# Mutations at a minibinder interface with UPF0102 protein ENW51_03355

Target, UPF0102 protein ENW51_03355 from Candidatus Aminicenantes bacterium: MENHLPKKTESILTSSHSRQELGQRGEDIACHYLEQKGYKIIARRFRYHRAEIDIIARKGSVLVFIEVKTRRHDEFGYPEESVRKAKKDKLREAALGFLSEKRERSSEYRFDILSILLKSEREYEIAHFEDVF

Starting minibinder, 76 residues: MESFRVSLEGFSPEFRLYVLELIVNILRNSDPGRKIVVYLESNTEDDEIDLELIPRKYAKEIRKFLKEILEEEEEQ

A model of the two together, with the target as the first chain:
């Protein structure tokens, strides 16, 4: 019975630890979602030079490079811009680095975005955008 | 615009706005003619939606749709 999360972390000033925890929660949700959809998780937080890929997974013969975006229900402000050309180039560089280092023989790969809105500690909504590049 | 008028009633207002803004952003930055598939899911309700979007084919309709949703939500 170890499911007690802090119940009164309301309106506390956001720290780097709090954002780190949000990012980790989002990645855990994303991995669970992907596994339920038949993906096999190959790597998380893969870094190559100055680029990072949040999740690398396989579905069938397709290698999928996934960026995870996580937002809380009670956050103010506009959504962060989803994809910019410079970010796309960095993601492609990291994907090529992964393919080179792991000697993957996948004939097909794609880039996805997984956006997660946390409504509460255990309630969330997911938008999965396939093949965005 | 039947493919774009998919109902989002099972999802929170914040999520609907978030998704629509992401759709617009992704479509504006995607290669012309690229087919983008979007799956929406909630872990606490039986609402799942599949969308298929083709950039630039829906740009005008998406802007109109966003306008209507943003104005509707502000009035309520």
């Amino acid at each position: 019975m170890e499911n007690h999360l802090p119940k009164k972390t309301e309106s506390i000033l956001t720290s780097s630890h709090s954002r780190q925890e949000l990012g980790q929660r989002g990645e855990d949700i994303a991995c669970h979602y992907l596994e339920q959809k038949g993906y096999k998780i190959i790597a998380r937080r893969f870094r190559y030079h100055r680029a990072e890929i949040d999740i690398i997974a396989r579905k069938g013969s397709v290698l999928v490079f996934i960026e995870v975006k996580t937002r809380r229900h009670d956050e103010f402000g506009y959504p962060e811009e989803s994809v910019r050309k410079a970010k796309k180039d960095k993601l492609r560089e990291a994907a090529l680095g992964f393919l080179s280092e792991k000697r993957e023989r996948s004939s097909e790969y794609r880039f996805d975005i997984l956006s997660i809105l946390l409504k509460s500690e255990r309630e969330y909504e997911i938008a999965h955008f396939e093949d965005v590049f | 615009m039947e493919s774009f008028r998919v109902s989002l009633e099972g999802f929170s207002p914040e999520f609907r706005l978030y998704v629509l803004e992401l759709i617009v952003n992704i479509l504006r930055n995607s290669d012309p003619g690229r087919k983008i598939v979007v799956y929406l899911e909630s872990n606490t309700e039986d609402d799942e939606i599949d969308l298929e979007l083709i950039p630039r084919k829906y740009a005008k309709e998406i802007r109109k749709f966003l306008k209507e949703i943003l104005e509707e939500e502000e009035e309520q």

The site lay along the edge of a target β-sheet. Strand 1 of the binder paired with this edge, forming backbone hydrogen bonds to target Ile126, His128 and Glu130. Binder helix 2 rested against the sheet face, around target Leu117, Ala127 and Phe129, and reached the loops containing target Val83 and Val132.

All structures and binding effects were computed, and none was measured experimentally. Each mutant was built from, and compared with, the best design up to that point, termed the incumbent.

## 1. Y39S+N43S+D50R

Y39S+N43S+D50R had higher predicted affinity and became the incumbent. On binder strand 2, Asp50 had made no stable contact, whereas Arg50 formed a salt bridge with target Glu130, a plausible source of the gain. Binder Ser39 gave up the tyrosine's packing against target His128 and Glu130 but kept the backbone pairing. Binder Ser43, like the asparagine, hydrogen-bonded to the backbone of target Tyr124. Elsewhere, binder Asn29 lost its hydrogen bond to target Val83.

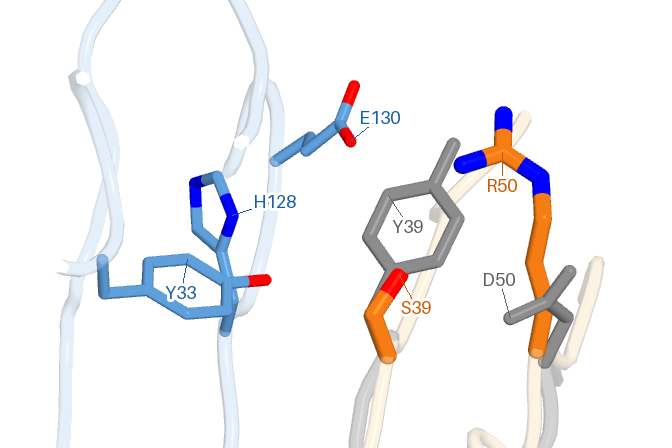
Y39S and D50R near target Tyr33, His128 and Glu130, with old side chains in gray, new ones in orange and target residues in blue. These views use one predicted model apiece and draw its polar contacts as dashes; the discussion ignores those that don't recur across predictions.

## 2. S30L+L40I

With S30L+L40I, predicted affinity was much lower, and no reliable complex was obtained. Binder Ser30, in a loop, had only grazed target Val132, while Leu40 on strand 1 had rested against target Ala127. Either a bulky hydrophobe in the loop or β-branching in the strand could have disturbed the fit.

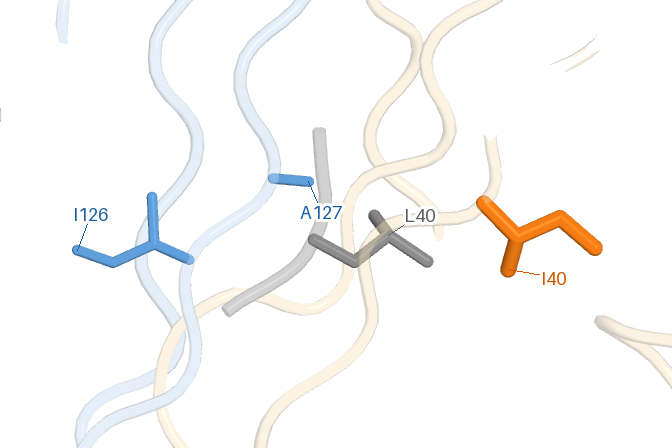
L40I, overlaid on the earlier pose, beside target Ile126 and Ala127.

## 3. R28E+N29Q

R28E+N29Q raised predicted affinity and was carried forward. Both mutations lay in binder helix 2. Asn29 had been in only marginal contact with target Val83 and Lys88, and the longer Gln29 restored a hydrogen bond to the Val83 backbone. Binder position 28 made no lasting contact as either residue, although its new negative charge may have suited this basic stretch of the target.

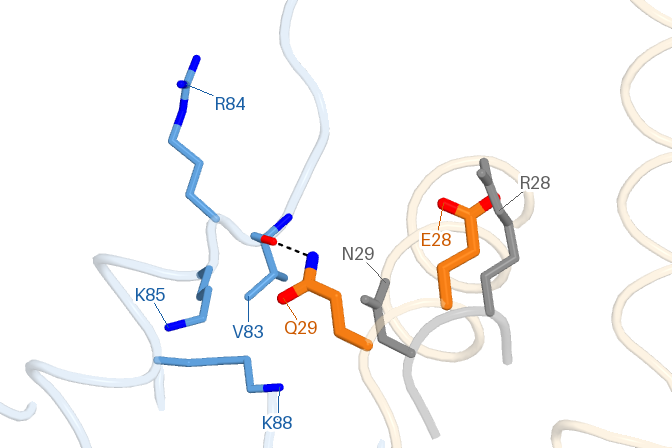
N29Q and R28E near target Val83, Arg84, Lys85 and Lys88.

## 4. F11Y+L40M

Predicted affinity for F11Y+L40M was far lower, and the binder could not be placed with confidence. Binder Phe11, in a loop, had lain against target Glu125, and Leu40 against target Ala127. The added hydroxyl or the more flexible methionine may have spoiled this packing.

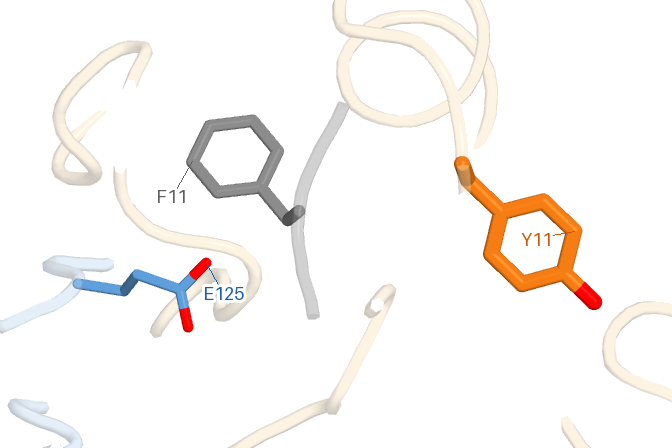
F11Y, overlaid on the earlier pose, beside target Glu125.

## 5. I23V+E48W

I23V+E48W gave much lower predicted affinity, without a dependable binding mode. Valine shortened a helix 2 side chain that had touched target Phe129. Tryptophan removed the loop carboxylate that had formed a salt bridge with target Lys37. Either change could have been responsible.

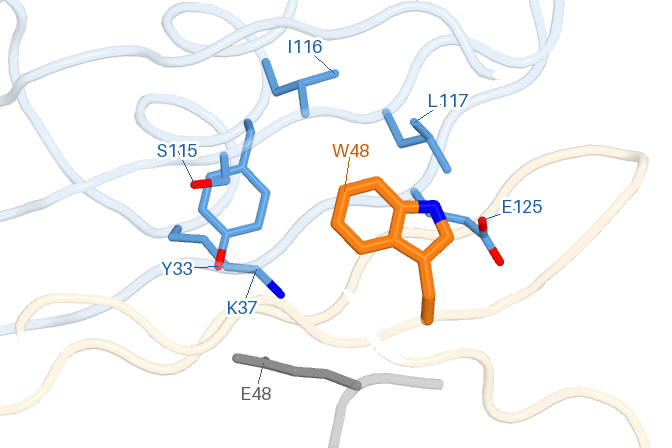
E48W, overlaid on the earlier pose, with nearby target residues including Tyr33 and Lys37.

## 6. V38I+S43V

For V38I+S43V, predicted affinity was far lower, although the binder still docked. Binder Ile38 contacted target Phe129 as the valine had. Binder Val43 kept the main-chain pairing with target Tyr124 but lost the serine's hydrogen bonds to the Arg122 and Tyr124 backbone, along with its contact with target Glu123. Losing the hydroxyl seemed the likelier cause, since valine cannot satisfy exposed backbone groups.

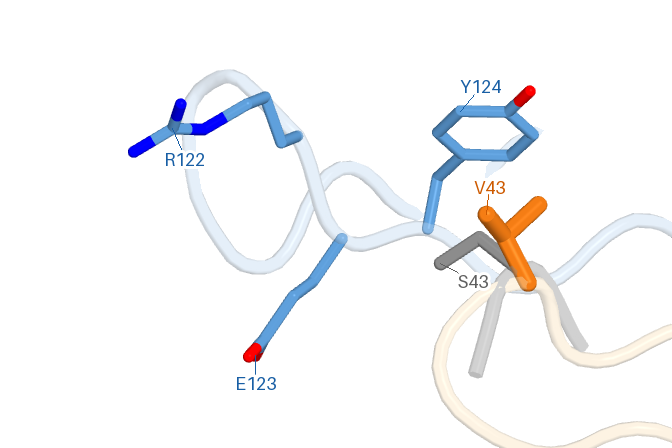
S43V beside target Arg122, Glu123 and Tyr124.

## 7. Y18L+E41L

Y18L+E41L lowered predicted affinity greatly and left the binding geometry uncertain. Binder Tyr18, in helix 2, had leaned on target Arg71 and Ser115. Binder Glu41, in strand 1, had contacted target Tyr33 and formed a salt bridge with target Lys37. Leucine may have been a poor match for these polar surroundings at either position.

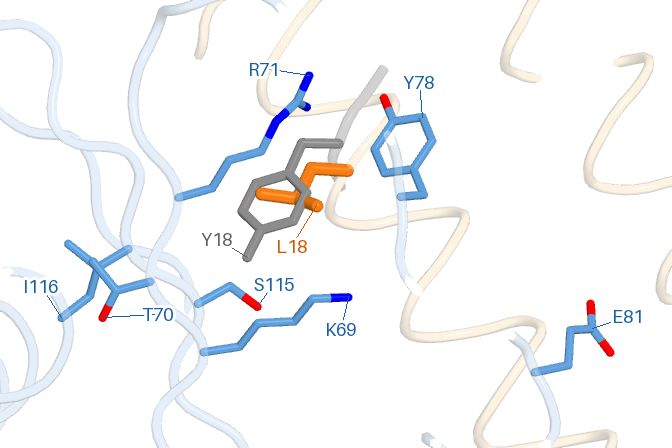
Y18L near target residues including Lys69, Arg71, Tyr78 and Ser115.

## 8. Y18R+R34K

Predicted affinity was higher for Y18R+R34K, which replaced the incumbent. Binder Arg18 retained contact with target Arg71 and added a salt bridge to target Glu80 and a hydrogen bond to the backbone of target Tyr78. These may have outweighed the repulsion between the arginines. In the loop before strand 1, binder Arg34 had formed a salt bridge with target Asp131 and touched Val132 and Phe133. Lys34 instead lay against Asp131 and hydrogen-bonded to its backbone.

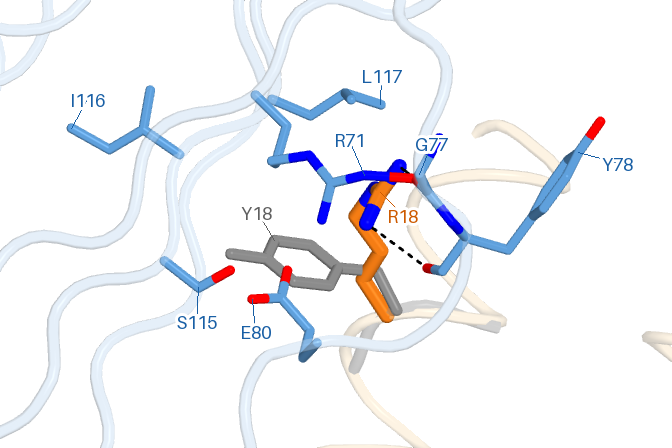
Y18R among target residues including Arg71, Tyr78 and Glu80.

## 9. L22Q+N25E

L22Q+N25E also had higher predicted affinity and was retained. Binder Leu22 had contacted target Lys69, Glu80 and Phe129. Gln22 hydrogen-bonded to Lys69 while lying against target Ile113 and Phe129. One helical turn away, binder Glu25 exchanged the asparagine's contact with target Ser82 for a salt bridge to Lys69. Giving this lysine polar partners probably compensated for the lost contacts of binder Arg18 with target Arg71 and binder Gln29 with target Val83.

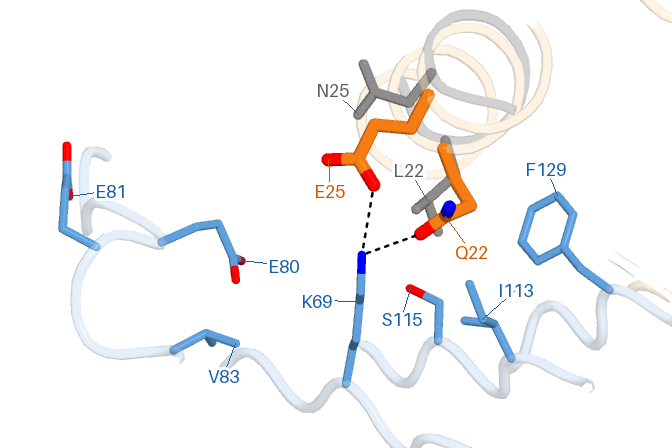
L22Q and N25E with target residues including Lys69, Ile113 and Phe129.

## 10. S42T+T44D

Under S42T+T44D, predicted affinity fell far below that of the incumbent, and the binder shifted on the target. Binder Ser42, in strand 1, had brushed target Tyr124 and Glu125, and Thr44 had rested on target Glu123. Neither replacement kept a stable contact, and binder Lys34 lost interactions with target Asp131 and Phe133. Repulsion between the new aspartate and nearby target glutamates was one possible cause.

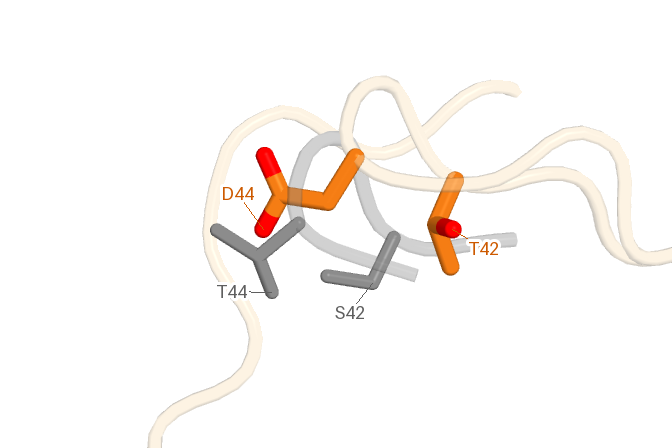
S42T and T44D, with the old binder overlaid on the new pose and no target residue close enough to draw.

## 11. L20V+E75A

L20V+E75A yielded higher predicted affinity and became the incumbent. Neither binder position, in helices 2 and 3 respectively, touched the target consistently before or after mutation, so direct contacts did not explain the result. A small adjustment of helix 2 was possible: binder Val19 now met target Phe129, Arg18 regained contact with target Arg71, and Gln29 lost a backbone hydrogen bond to target Lys88.

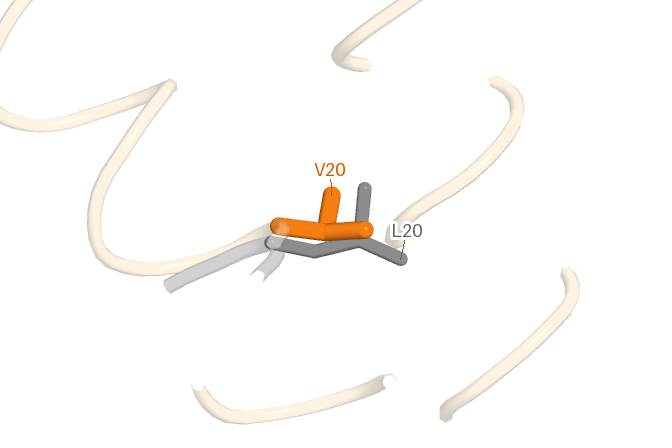
L20V, with no target residue close enough to draw.

## 12. L40K+S43E+E48P

Much lower predicted affinity followed L40K+S43E+E48P, for which no credible complex emerged. The mutations put a charge where binder Leu40 had covered target Ala127, replaced the serine that bonded to the backbone of target Arg122 and Tyr124, and removed the Glu48 carboxylate that had paired with target Lys37. Their effects could not be separated.

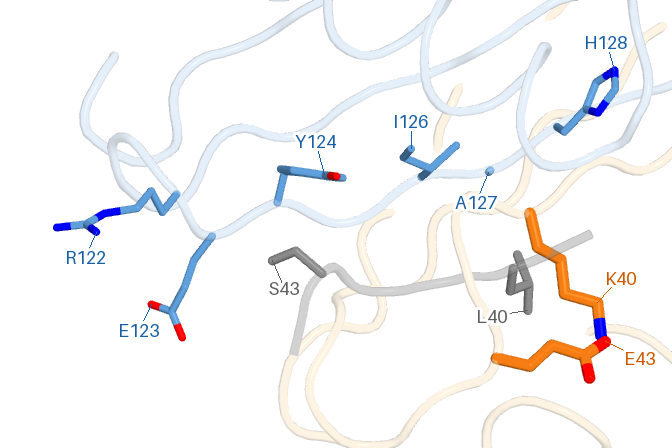
S43E and L40K, overlaid on the earlier pose, along target Arg122 to Tyr124 and Ile126 to His128.

## 13. I26L+V37I

I26L+V37I had lower predicted affinity and was not kept. Binder Leu26 still touched target Phe129 and Val132, and Ile37 preserved the valine's backbone pairing and packing with target Glu130. However, binder Val19 and Ile23 lost contact with Phe129, suggesting that the altered side-chain shapes had loosened the fit of helix 2.

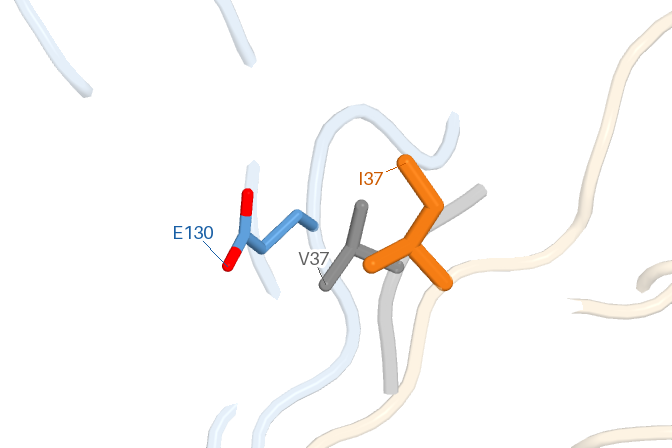
V37I beside target Glu130.

## 14. S30L+V37I

With S30L+V37I, predicted affinity was far lower, and the model settled on no reliable arrangement. Binder Ser30 had lacked a persistent target contact, whereas Val37 had paired with target Glu130. Because V37I had allowed docking in mutant 13, the loop leucine was the stronger suspect.

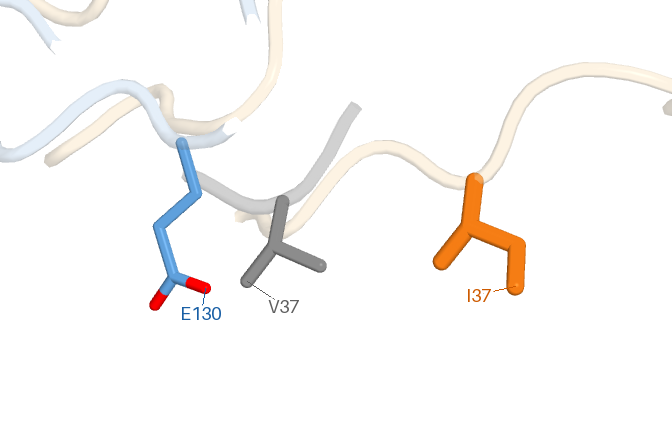
V37I, overlaid on the earlier pose, next to target Glu130.

## 15. S30L+F65I

S30L+F65I likewise gave much lower predicted affinity and no trustworthy complex. Neither Ser30 nor Phe65, in binder helix 3, had engaged the target stably. Lost contacts therefore offered no explanation, and the effect may have arisen within the binder's own fold.

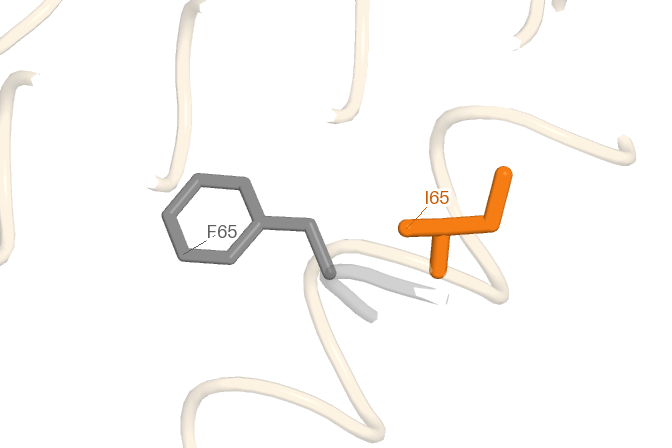
F65I, overlaid on the earlier pose, with no target residue in range.

## 16. V24L+S30L

Predicted affinity for V24L+S30L was far lower, again with no well-defined placement. Binder Val24, in helix 2, had made no sustained target contact. Every mutant containing S30L had behaved this way regardless of its partner mutation, suggesting that the loop could not accommodate leucine, although S30L was never examined alone.

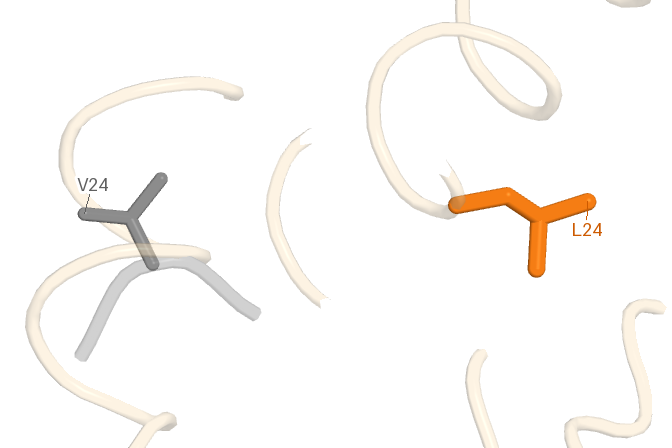
V24L, overlaid on the earlier pose, with no target residue near enough to show.

## 17. R5P+V37I

R5P+V37I gave lower predicted affinity, leaving the incumbent in place. Binder position 5 had no stable target contact as either residue, and Ile37 interacted with target Glu130 as valine had, so the contacts did not account for the decline. Proline may have distorted helix 1, or V37I, shared with mutant 13, may itself have been unfavorable.

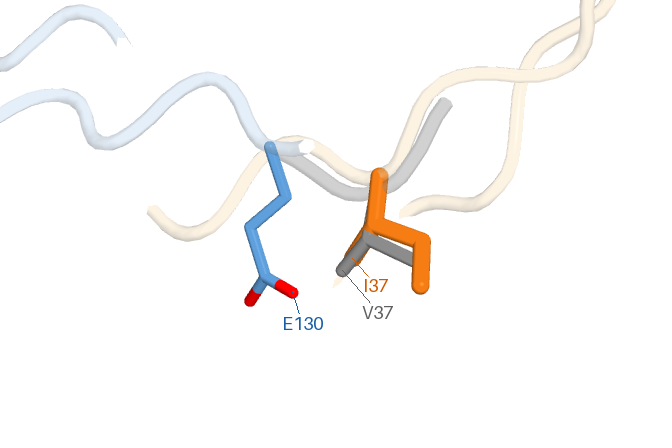
V37I adjacent to target Glu130.

## Final design and preferences of the site

The best design was mutant 11: MESFRVSLEGFSPEFRLRVVEQIVEILEQSDPGKKIVVSLESSTEDDEIRLELIPRKYAKEIRKFLKEILEEEEAQ

It carried Y18R+L20V+L22Q+N25E+R28E+N29Q+R34K+Y39S+N43S+D50R+E75A. Its predicted affinity was much higher than that of the starting design, and its interface was modelled with confidence.

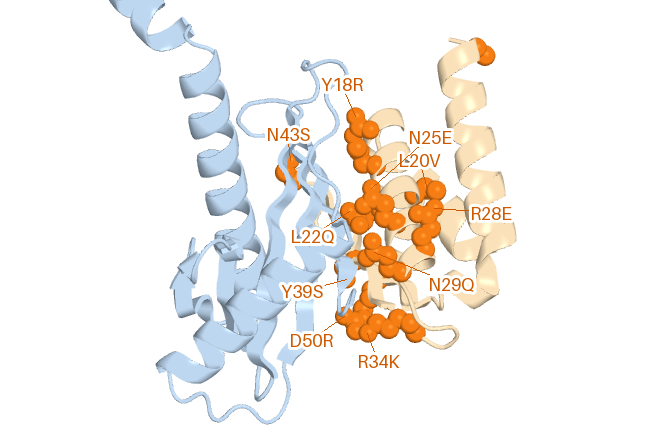
The final complex, with the target in pale blue, the binder in pale orange and side chains that differ from the start as orange spheres.

Because mutations were always combined, individual preferences remained inferences. The predictions favored a binder strand paired with the target's sheet edge through positions 37, 39, 41 and 43, with a small polar side chain at 43 to bond to the target backbone. Beside it, they favored a hydrophobic patch: binder Phe15 and Leu40 over target Ala127, and binder Val19, Ile23, Ile26 and Val38 around target Phe129, with Phe11 against target Glu125.

Around this patch, the predictions favored complementary polar groups. Binder Gln22 and Glu25 met target Lys69, Glu41 and Glu48 met target Lys37, Arg50 met target Glu130, and Lys34 met target Asp131. Arginine suited binder position 18, although its salt bridge to target Glu80 did not persist in the final model.

The predictions argued against leucine at binder position 30, replacement of Leu40, valine or glutamate at 43, and removal of the carboxylates facing target Lys37. Even conservative changes, such as I26L+V37I, lowered predicted affinity, suggesting that the packed positions needed the right shape as well as hydrophobicity.